Side-chain changes in a nanobody designed against protein NEN1

The target was protein NEN1 from Pentapetalae, represented by a sequence that may cover only one domain. The site was a largely hydrophobic surface of strands, with adjoining loops and a helical segment. The binder was a 120-residue nanobody (VHH), numbered sequentially along its chain rather than by an antibody scheme. All structures and effects on binding described here were computed, so they are plausible estimates and not measurements.

Target sequence: MVGTSEDRSEIAFFDVETTVPTRSGQGFAILEFGAILVCPRKLVELQSFSTLVRPADLSHISTLSVRCNGITKDAVISAPGFVDIADNVYDLLHGRICAGHNILRFDCAGIRDAFSEINRPAPKPKGTIDSLALLT

Starting nanobody sequence: QVQLVESGGGLVQAGGSLRLSCAASGSDSPVFFMGWYRQAPGKQREVVATSVVGLPPDYADSVKGRFTISRDNDKNTVDLQMNNLKPEDTADYYCRALDVDEGLEIYDYWGQGTQVTVSS

The two are predicted to dock like this:
């Protein structure tokens, strides 16, 4: 069966960088996405994917945004748009246990908003592990 | 810079029990992957048991029902309780840890090993 969550044993570690909204109701735009797939039985990396992402509106990359993440308009102007990578992002995250630093915050701000902006359903993880929660 | 220190190895008679412990130092956070591996003389290193935070433990078929891995995330330790030991369990036992940082870099750490000898 293709794409069932029960068949996906790999853990996806992912991280995103986003713009910093400057107005009420302004969403987050992804500027960088990275993920690795790890086999939990063999403890080896199976796959990696990393890319800069060009936002639909470059003006959302404010001075504050650059101070927070270091990603300039020039860095992303030639990068793929989110629509160009959405299939890869979906396949990497959907039906897997997804892990990352501050993942609940990024899930609420980055991935969900990015898929909503292109009118596609966001991937549904099988579960989430926040590395910050492991510190407590 | 995580450092792994194994302890608990030794000589034991067949049918006996032994408990191995591995302590991960140098990290302020729990290590995401920890496991026990072994290497008998003249053989390749093989996985014995693994502990991934948030997942049930996994075991090699040859040790299921006899060995139990347990993890203490507060102390960043992983233990291997070995019961009903057999001469075939004689090996150097190694602790392994994998850590994934915020930049998605994997850091792979191995301990120095602890010898287990099971006499008949």
């Amino acid at each position: 069966m293709v794409g069932t969550s029960e068949d996906r044993s790999e853990i996806a570690f992912f991280d995103v960088e986003t713009t910093v909204p400057t107005r009420s109701g302004q969403g987050f735009a992804i500027l960088e996405f990275g993920a690795i797939l790890v086999c939990p039985r063999k403890l080896v990396e199976l796959q990696s994917f990393s890319t800069l992402v060009r936002p639909a509106d470059l003006s959302h990359i404010s001075t504050l945004s650059v101070r927070c993440n270091g990603i300039t308009k020039d860095a992303v102007i030639s990068a793929p748009g989110f629509v160009d990578i959405a299939d890869n992002v979906y396949d990497l995250l959907h039906g897997r246990i997804c892990a990352g630093h501050n993942i609940l915050r990024f899930d609420c701000a980055g991935i969900r908003d990015a898929f909503s902006e292109i009118n596609r359903p966001a991937p549904k993880p099988k579960g989430t592990i926040d590395s910050l929660a492991l510190l407590t | 810079q995580v450092q792994l220190v194994e302890s608990g190895g030794g000589l034991v008679q067949a049918g006996g029990s032994l408990r191995l412990s591995c302590a991960a130092s140098g990290s302020d956070s729990p290590v995401f992957f920890m496991g026990w591996y072994r290497q008998a003389p003249g053989k390749q290193r093989e996985v014995v048991a693994t502990s991934v935070v948030g997942l049930p433990p996994d075991y090699a078929d040859s040790v299921k029902g006899r060995f139990t891995i347990s993890r203490d995330n507060d102390k960043n330790t992983v233990d291997l309780q070995m019961n009903n030991l057999k001469p075939e369990d004689t090996a150097d036992y190694y602790c392994r840890a994998l850590d994934v940082d915020e930049g998605l870099e994997i850091y792979d750490y191995w301990g120095q090993g602890t010898q287990v000898t099971v006499s008949s």

Each step altered the current lead, meaning the best design up to that point, and was compared with it. All changes were in the binder.

In step 1, Asp58Glu in CDR2 left predicted binding about the same. Aspartate had rested against the target's Arg41 and formed a salt bridge with it. Glutamate kept the bridge but not the packing, and binder Leu104 gained a contact with target Asp15. Either acid apparently served, and the starting design remained the current lead.

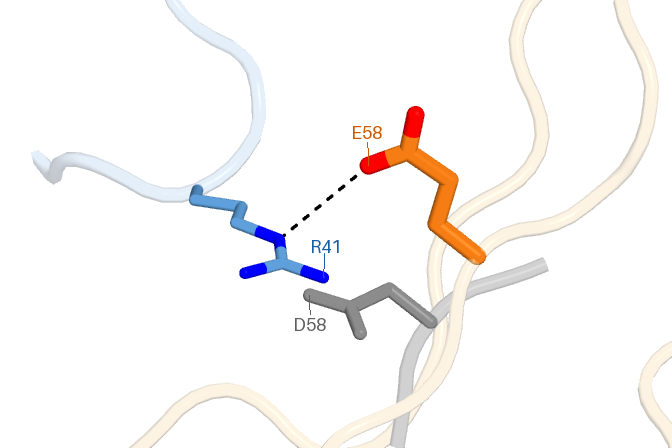
Asp58Glu is shown beside target Arg41, with the old side chain gray, the new one orange and target residues blue. Only one of the repeated predictions is pictured each time, with dashes for its possible hydrogen bonds; some don't hold up in repeat predictions, and the text doesn't count them.

In step 2, Val100Phe in CDR3 was predicted to weaken binding greatly. Valine had sat against the target's Phe13 and Ile36, whereas the variant could not be placed reliably on the target. An aromatic ring was probably too large for the space that the compact valine filled. The change was dropped.

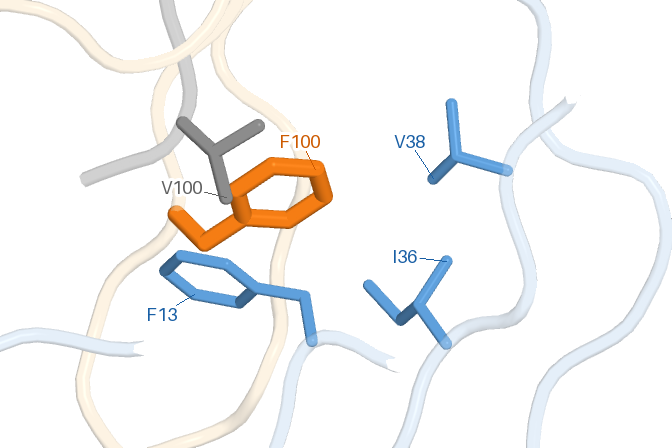
Val100Phe is shown with target Phe13, Ile36 and Val38.

Step 3 combined Phe33Trp in CDR1 with Asp58Arg, and the pair ranked far worse. Phenylalanine had covered the target's Ile11, Phe13, Val38, Pro40 and Leu43, but no dependable complex emerged for the variant. Tryptophan may have crowded this patch, and arginine would have put a positive charge opposite target Arg41. The two effects could not be separated, and neither change was kept.

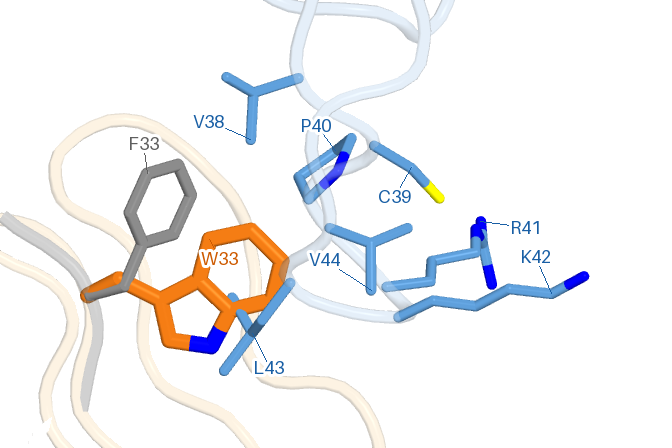
Phe33Trp is shown near target Val38, Pro40 and Leu43, with the variant laid onto the earlier design's pose.

With Val100Trp in step 4, predicted binding was much weaker. Valine's fit against target Phe13 and Ile36 gave way to an uncertain binding arrangement, as it had with phenylalanine. The two results suggested that hydrophobicity was not enough here and that size was limiting. Valine stayed.

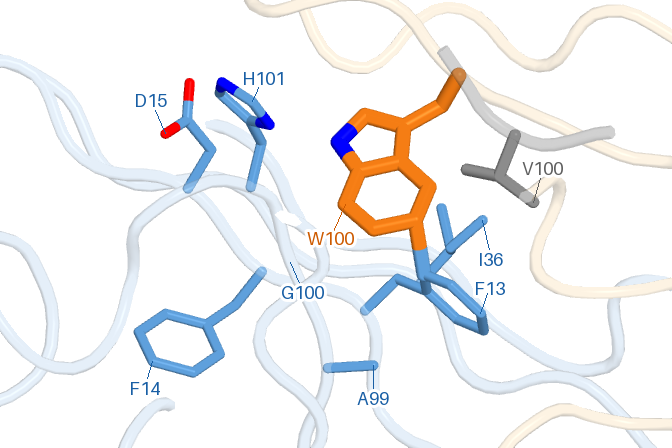
Val100Trp is shown among target residues including Phe13, Ile36 and His101.

Leu104Gly, in CDR3, was computed to be strongly unfavorable in step 5. Leucine had lain across the target's Phe13, Phe14, Gly34 and Ala35, and without it the nanobody had no well-defined position. Glycine and alanine in a strand leave room for a partner's side chain to come close, so removing the leucine probably left that space empty and may also have loosened the loop. The change was discarded.

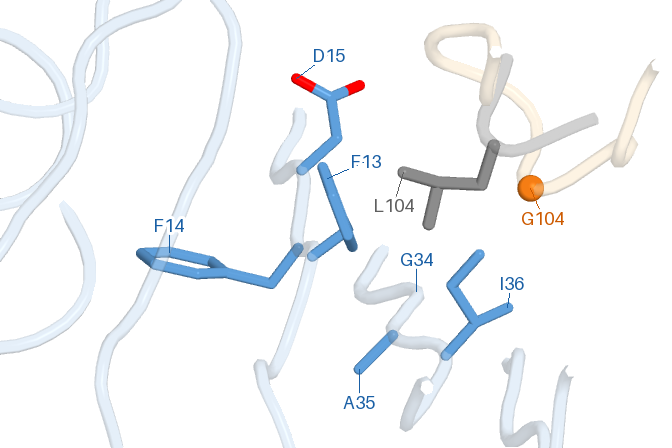
Leu104Gly is shown with target Phe13, Phe14, Gly34 and Ala35, with the variant laid onto the earlier design's pose.

In step 6, Arg96Leu in CDR3 was predicted to diminish binding. Arginine had hydrogen-bonded to the target backbone at Lys42 and Leu43 and leaned against the Leu43 side chain. Leucine cannot make those bonds, and its branched shape may have fitted poorly, but the modelled complex was too uncertain to show which mattered. It was not adopted.

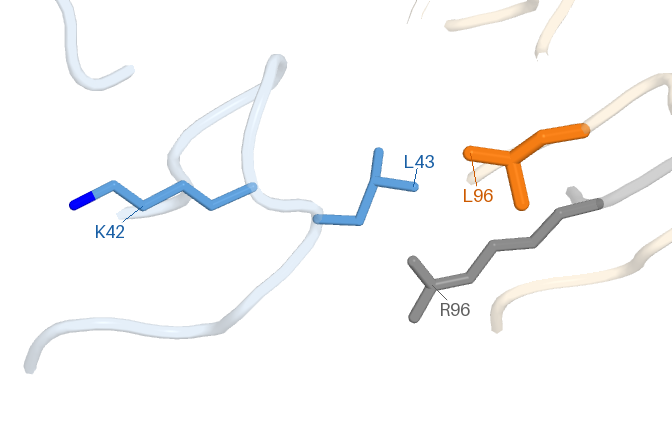
Arg96Leu is shown next to target Lys42 and Leu43.

Asp58Gly ranked worse in step 7. It removed the carboxylate that had paired with target Arg41, and the variant was not docked with any confidence. Given the tolerance for glutamate, the lost negative charge was a likely cause. Aspartate was retained.

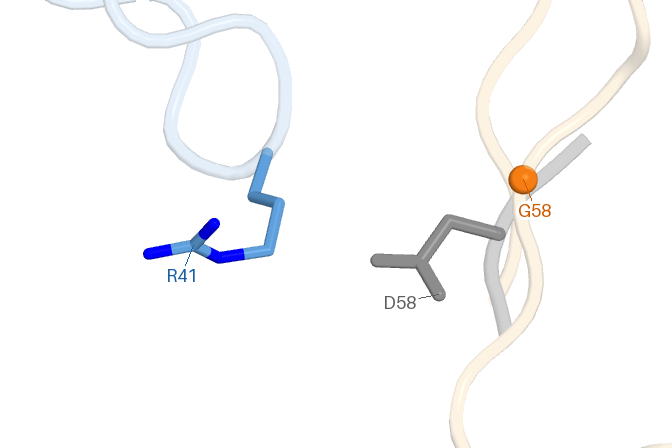
Asp58Gly is shown opposite target Arg41.

Step 8 introduced Asp28Gly in CDR1, with essentially no effect on predicted binding. Both residues only grazed the target's helical Leu135, so this side chain seemed to contribute little. The current lead was still the starting design.

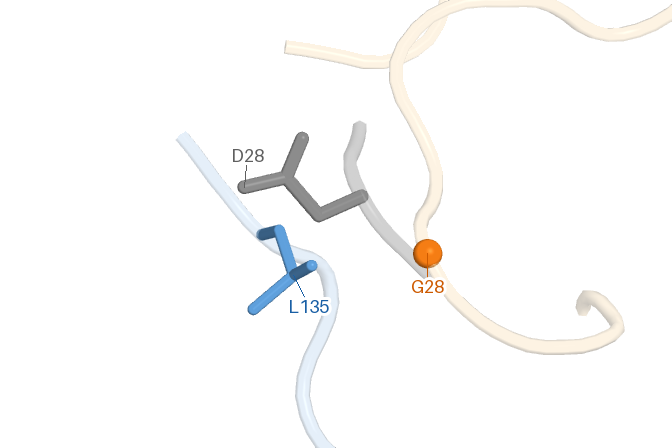
Asp28Gly is shown near target Leu135.

In step 9, Arg96Ala was predicted to strengthen binding. Alanine gave up arginine's hydrogen bonds to the backbone of target Lys42 and Leu43, keeping only a marginal contact with Leu43. Elsewhere, the binder's framework Tyr37 gained a hydrogen bond to the backbone of target Pro40, binder Val52 reached target Ile11, and binder Leu98 reached target Val38. In exchange, binder Glu102 left target His101 and binder Leu104 left target Phe14.

The arginine's hydrogen bonds were therefore dispensable. A small residue may have let the surrounding surface settle against the target in a way that the bulkier leucine did not. This variant became the current lead.

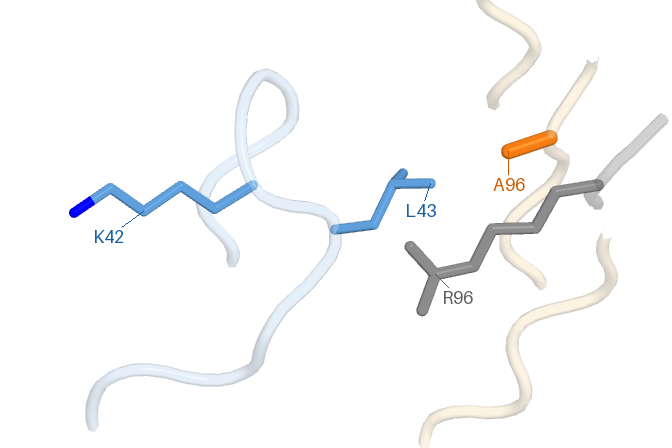
Arg96Ala is shown with target Lys42 and Leu43.

Thr50Asp, in CDR2, was computed to be unfavorable in step 10. Threonine had only brushed target Pro40, whereas aspartate formed a salt bridge with target Arg8. That arginine also met binder Leu55 and hydrogen-bonded to the backbone of binder Pro56, while binder Ser29 gained a contact with target Leu135. However, binder Val52 lost its contact with target Ile11. The cost of stripping water from a charge near a hydrophobic surface may have outweighed the new interactions, and the change was dropped.

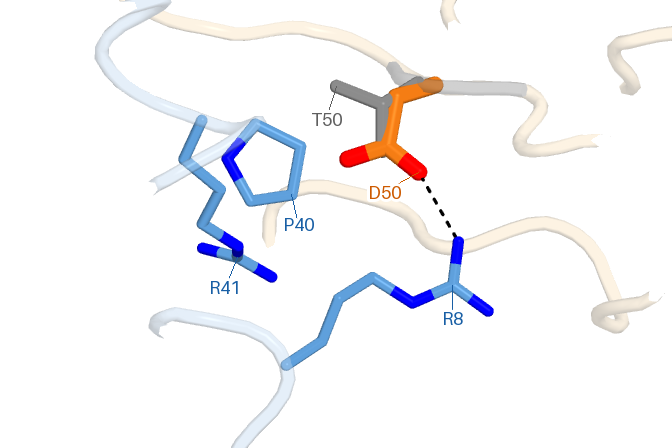
Thr50Asp is shown with target Arg8, Pro40 and Arg41.

Step 11 paired Leu104Arg with Ile106Lys in CDR3, and predicted binding was weaker. Arginine exchanged leucine's contacts with target Phe13, Gly34, Ala35 and Ile36 for a salt bridge to target Glu32. Isoleucine had touched target Ile36, Val38 and Glu45; lysine instead lay along Val38 and Val44 and hydrogen-bonded to the Leu43 backbone. Binder Gly103 also formed a main-chain hydrogen bond with target Ala35. The added polar bonds seemingly did not repay the lost hydrophobic packing, although neither change could be blamed alone. Both were set aside.

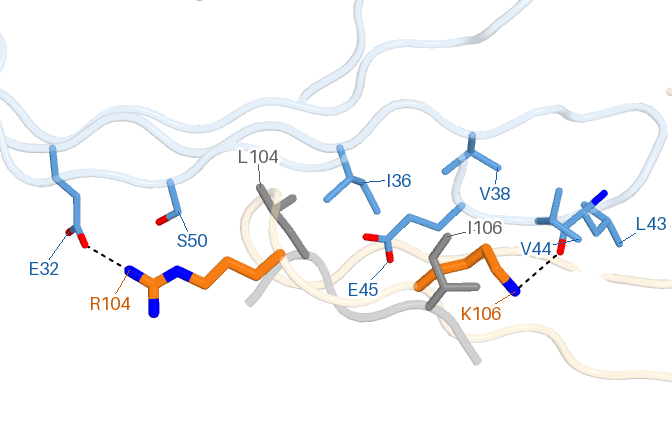
Leu104Arg and Ile106Lys are shown with target Glu32, Ile36, Val38, Leu43, Val44 and Glu45.

Leu104Lys, made on its own in step 12, ranked much worse. Leucine's contacts with target Phe13, Gly34, Ala35 and Ile36 were replaced by no reliable binding mode. A flexible, charged side chain was presumably a poor match for this nonpolar surface, even with target Glu32 nearby. Leucine was kept.

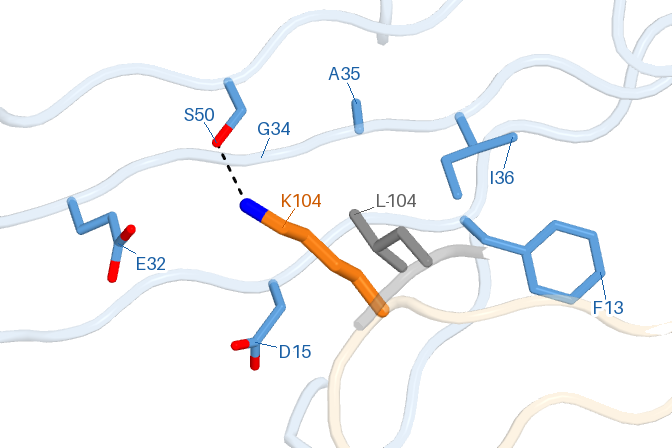
Leu104Lys is shown with target Phe13, Glu32, Gly34, Ala35 and Ile36.

In step 13, Leu98Phe in CDR3 was predicted to weaken binding. The ring met the same target residues as leucine, Val38 and Leu43. Binder Glu102 and Leu104 regained target His101 and Phe14, respectively, while binder Val52 lost target Ile11. This reversed part of the rearrangement seen with Arg96Ala, perhaps because bulk had returned near Leu43, though the contacts gave no clear explanation. The current lead was unchanged.

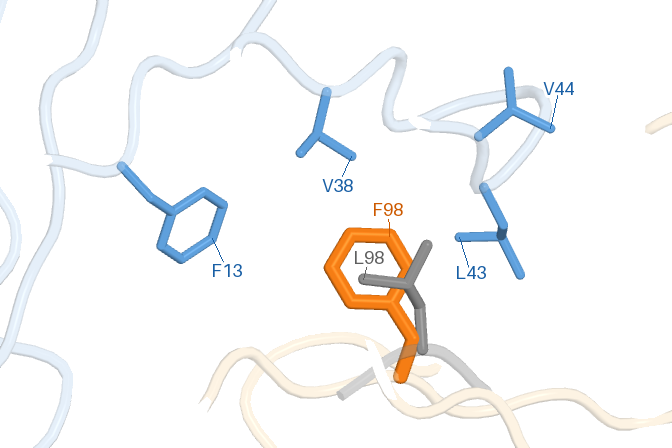
Leu98Phe is shown with target Phe13, Val38, Leu43 and Val44.

Phe33Leu was predicted to boost binding in step 14. In the current lead, phenylalanine had contacted target Ile11, Phe13 and Val38, whereas leucine lay against Pro40 and Leu43. The neighboring binder Phe32 now reached target Ile11, and binder Glu102 again touched target His101. The smaller side chain stayed hydrophobic and may have allowed the adjacent CDR1 residues to share the patch more comfortably. The variant, carrying Leu33 and Ala96, became the current lead.

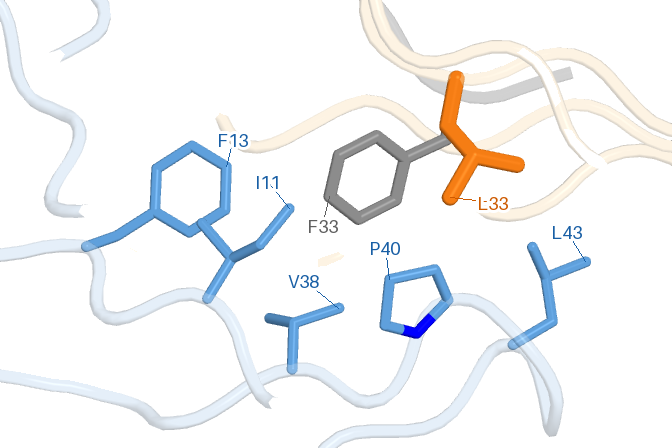
Phe33Leu is shown with target Ile11, Phe13, Val38, Pro40 and Leu43.

With Gly54Phe in CDR2, step 15 ranked worse. Glycine had made no consistent contact with the target. Phenylalanine met target Phe13, Ile36, Val38, Leu43 and Val44, but the nanobody bound in a different orientation. Other binder residues had already covered that surface, so the ring probably replaced existing packing instead of adding to it. The change was not carried forward.

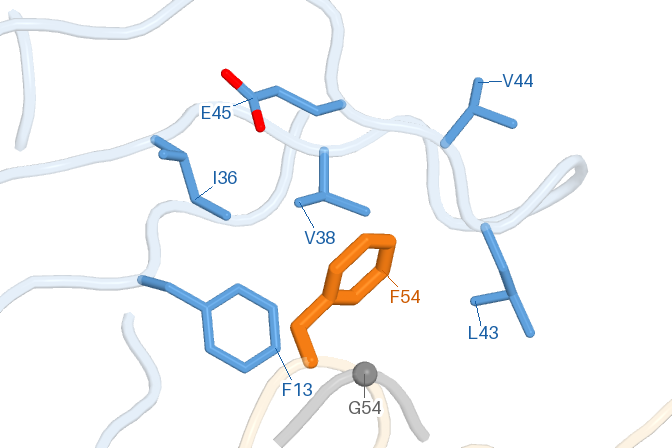
Gly54Phe is shown with target Phe13, Ile36, Val38, Leu43 and Val44, with the old binder laid onto the new pose.

In step 16, Leu104Phe was computed to be unfavorable. Phenylalanine preserved leucine's contacts with target Phe13, Phe14, Gly34, Ala35 and Ile36 and extended to Asp15, while binder Glu102 lost target His101. The larger ring may have nudged the loop out of place. Together with the glycine and charged variants, this suggested a need for a nonpolar residue of about leucine's size, and leucine stayed.

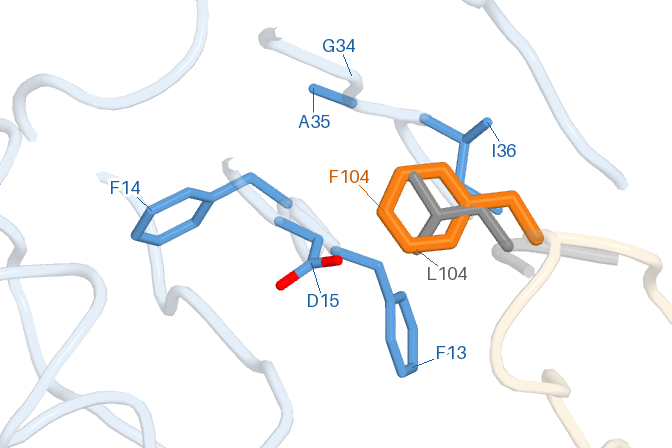
Leu104Phe is shown with target Phe13, Phe14, Asp15, Gly34, Ala35 and Ile36.

Asp58Gln was predicted to diminish binding sharply in step 17. Aspartate had maintained its salt bridge with target Arg41, and the glutamine variant had no trustworthy placement. Glutamine resembles the tolerated glutamate in shape but is neutral, which again pointed to charge as the important feature. The change was rejected.

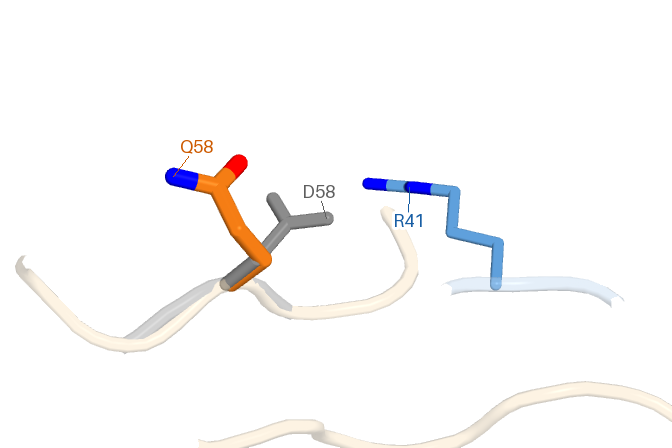
Asp58Gln is shown beside target Arg41, with the variant laid onto the earlier design's pose.

Step 18 combined Ile106Met with Asp108Ile in CDR3, and predicted binding was stronger. Methionine kept isoleucine's contacts with target Val38 and Glu45 and traded Ile36 for Val44. At position 108, aspartate had scarcely reached target Leu43, whereas isoleucine rested against it. Binder Leu104 lost its contact with target Ile36. A flexible nonpolar chain along the strand and the removal of a charge beside Leu43 could both have helped, but neither was tested alone. Both changes were kept.

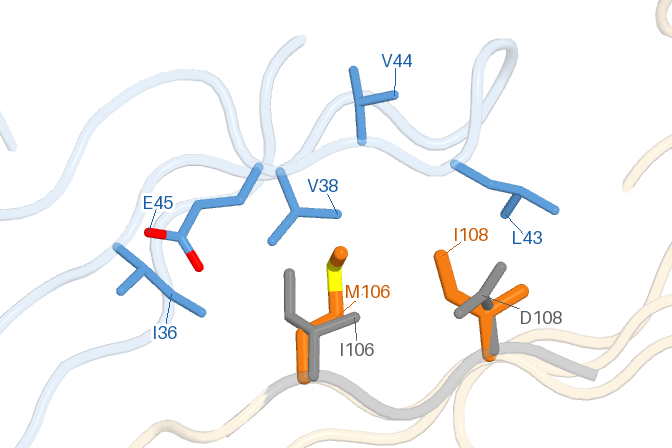
Ile106Met and Asp108Ile are shown with target Ile36, Val38, Leu43, Val44 and Glu45.

The best design overall came from step 18 and carried Phe33Leu, Arg96Ala, Ile106Met and Asp108Ile. It ranked far better than the starting nanobody, and its interface was predicted with confidence.

Final nanobody sequence: QVQLVESGGGLVQAGGSLRLSCAASGSDSPVFLMGWYRQAPGKQREVVATSVVGLPPDYADSVKGRFTISRDNDKNTVDLQMNNLKPEDTADYYCAALDVDEGLEMYIYWGQGTQVTVSS

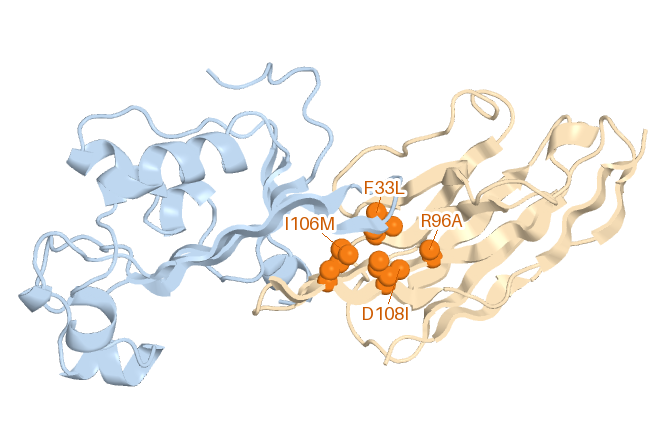
The final complex is shown with the target pale blue, the binder pale orange and the side chains that differ from the start as orange spheres.

Overall, the predictions favored close hydrophobic coverage of the target's strands by side chains of moderate size. Binder Val100 suited target Phe13 and Ile36, and binder Leu104 suited the surface at Phe13, Phe14, Gly34 and Ala35. Target Leu43 was surrounded by binder Leu33, Leu98 and Ile108 and by framework Tyr37 and Trp110, with Met106 alongside on target Val38, Val44 and Glu45. Alanine was preferred at binder position 96. Binder Phe32 covered target Ile11, Phe13, Ala99 and Ile129, although it was never varied. The clearest polar requirement was an acid, aspartate or glutamate, at binder position 58 opposite target Arg41.

The predictions disfavored aromatic replacements at binder positions 54, 98, 100 and 104, glycine or a positive charge at 104, and loss of the negative charge at 58. Variants that formed new salt bridges to target Arg8 or Glu32 while giving up nonpolar contacts also ranked worse. What this target appeared to want was well-fitted hydrophobic packing, with its Arg41 paired to a negative charge.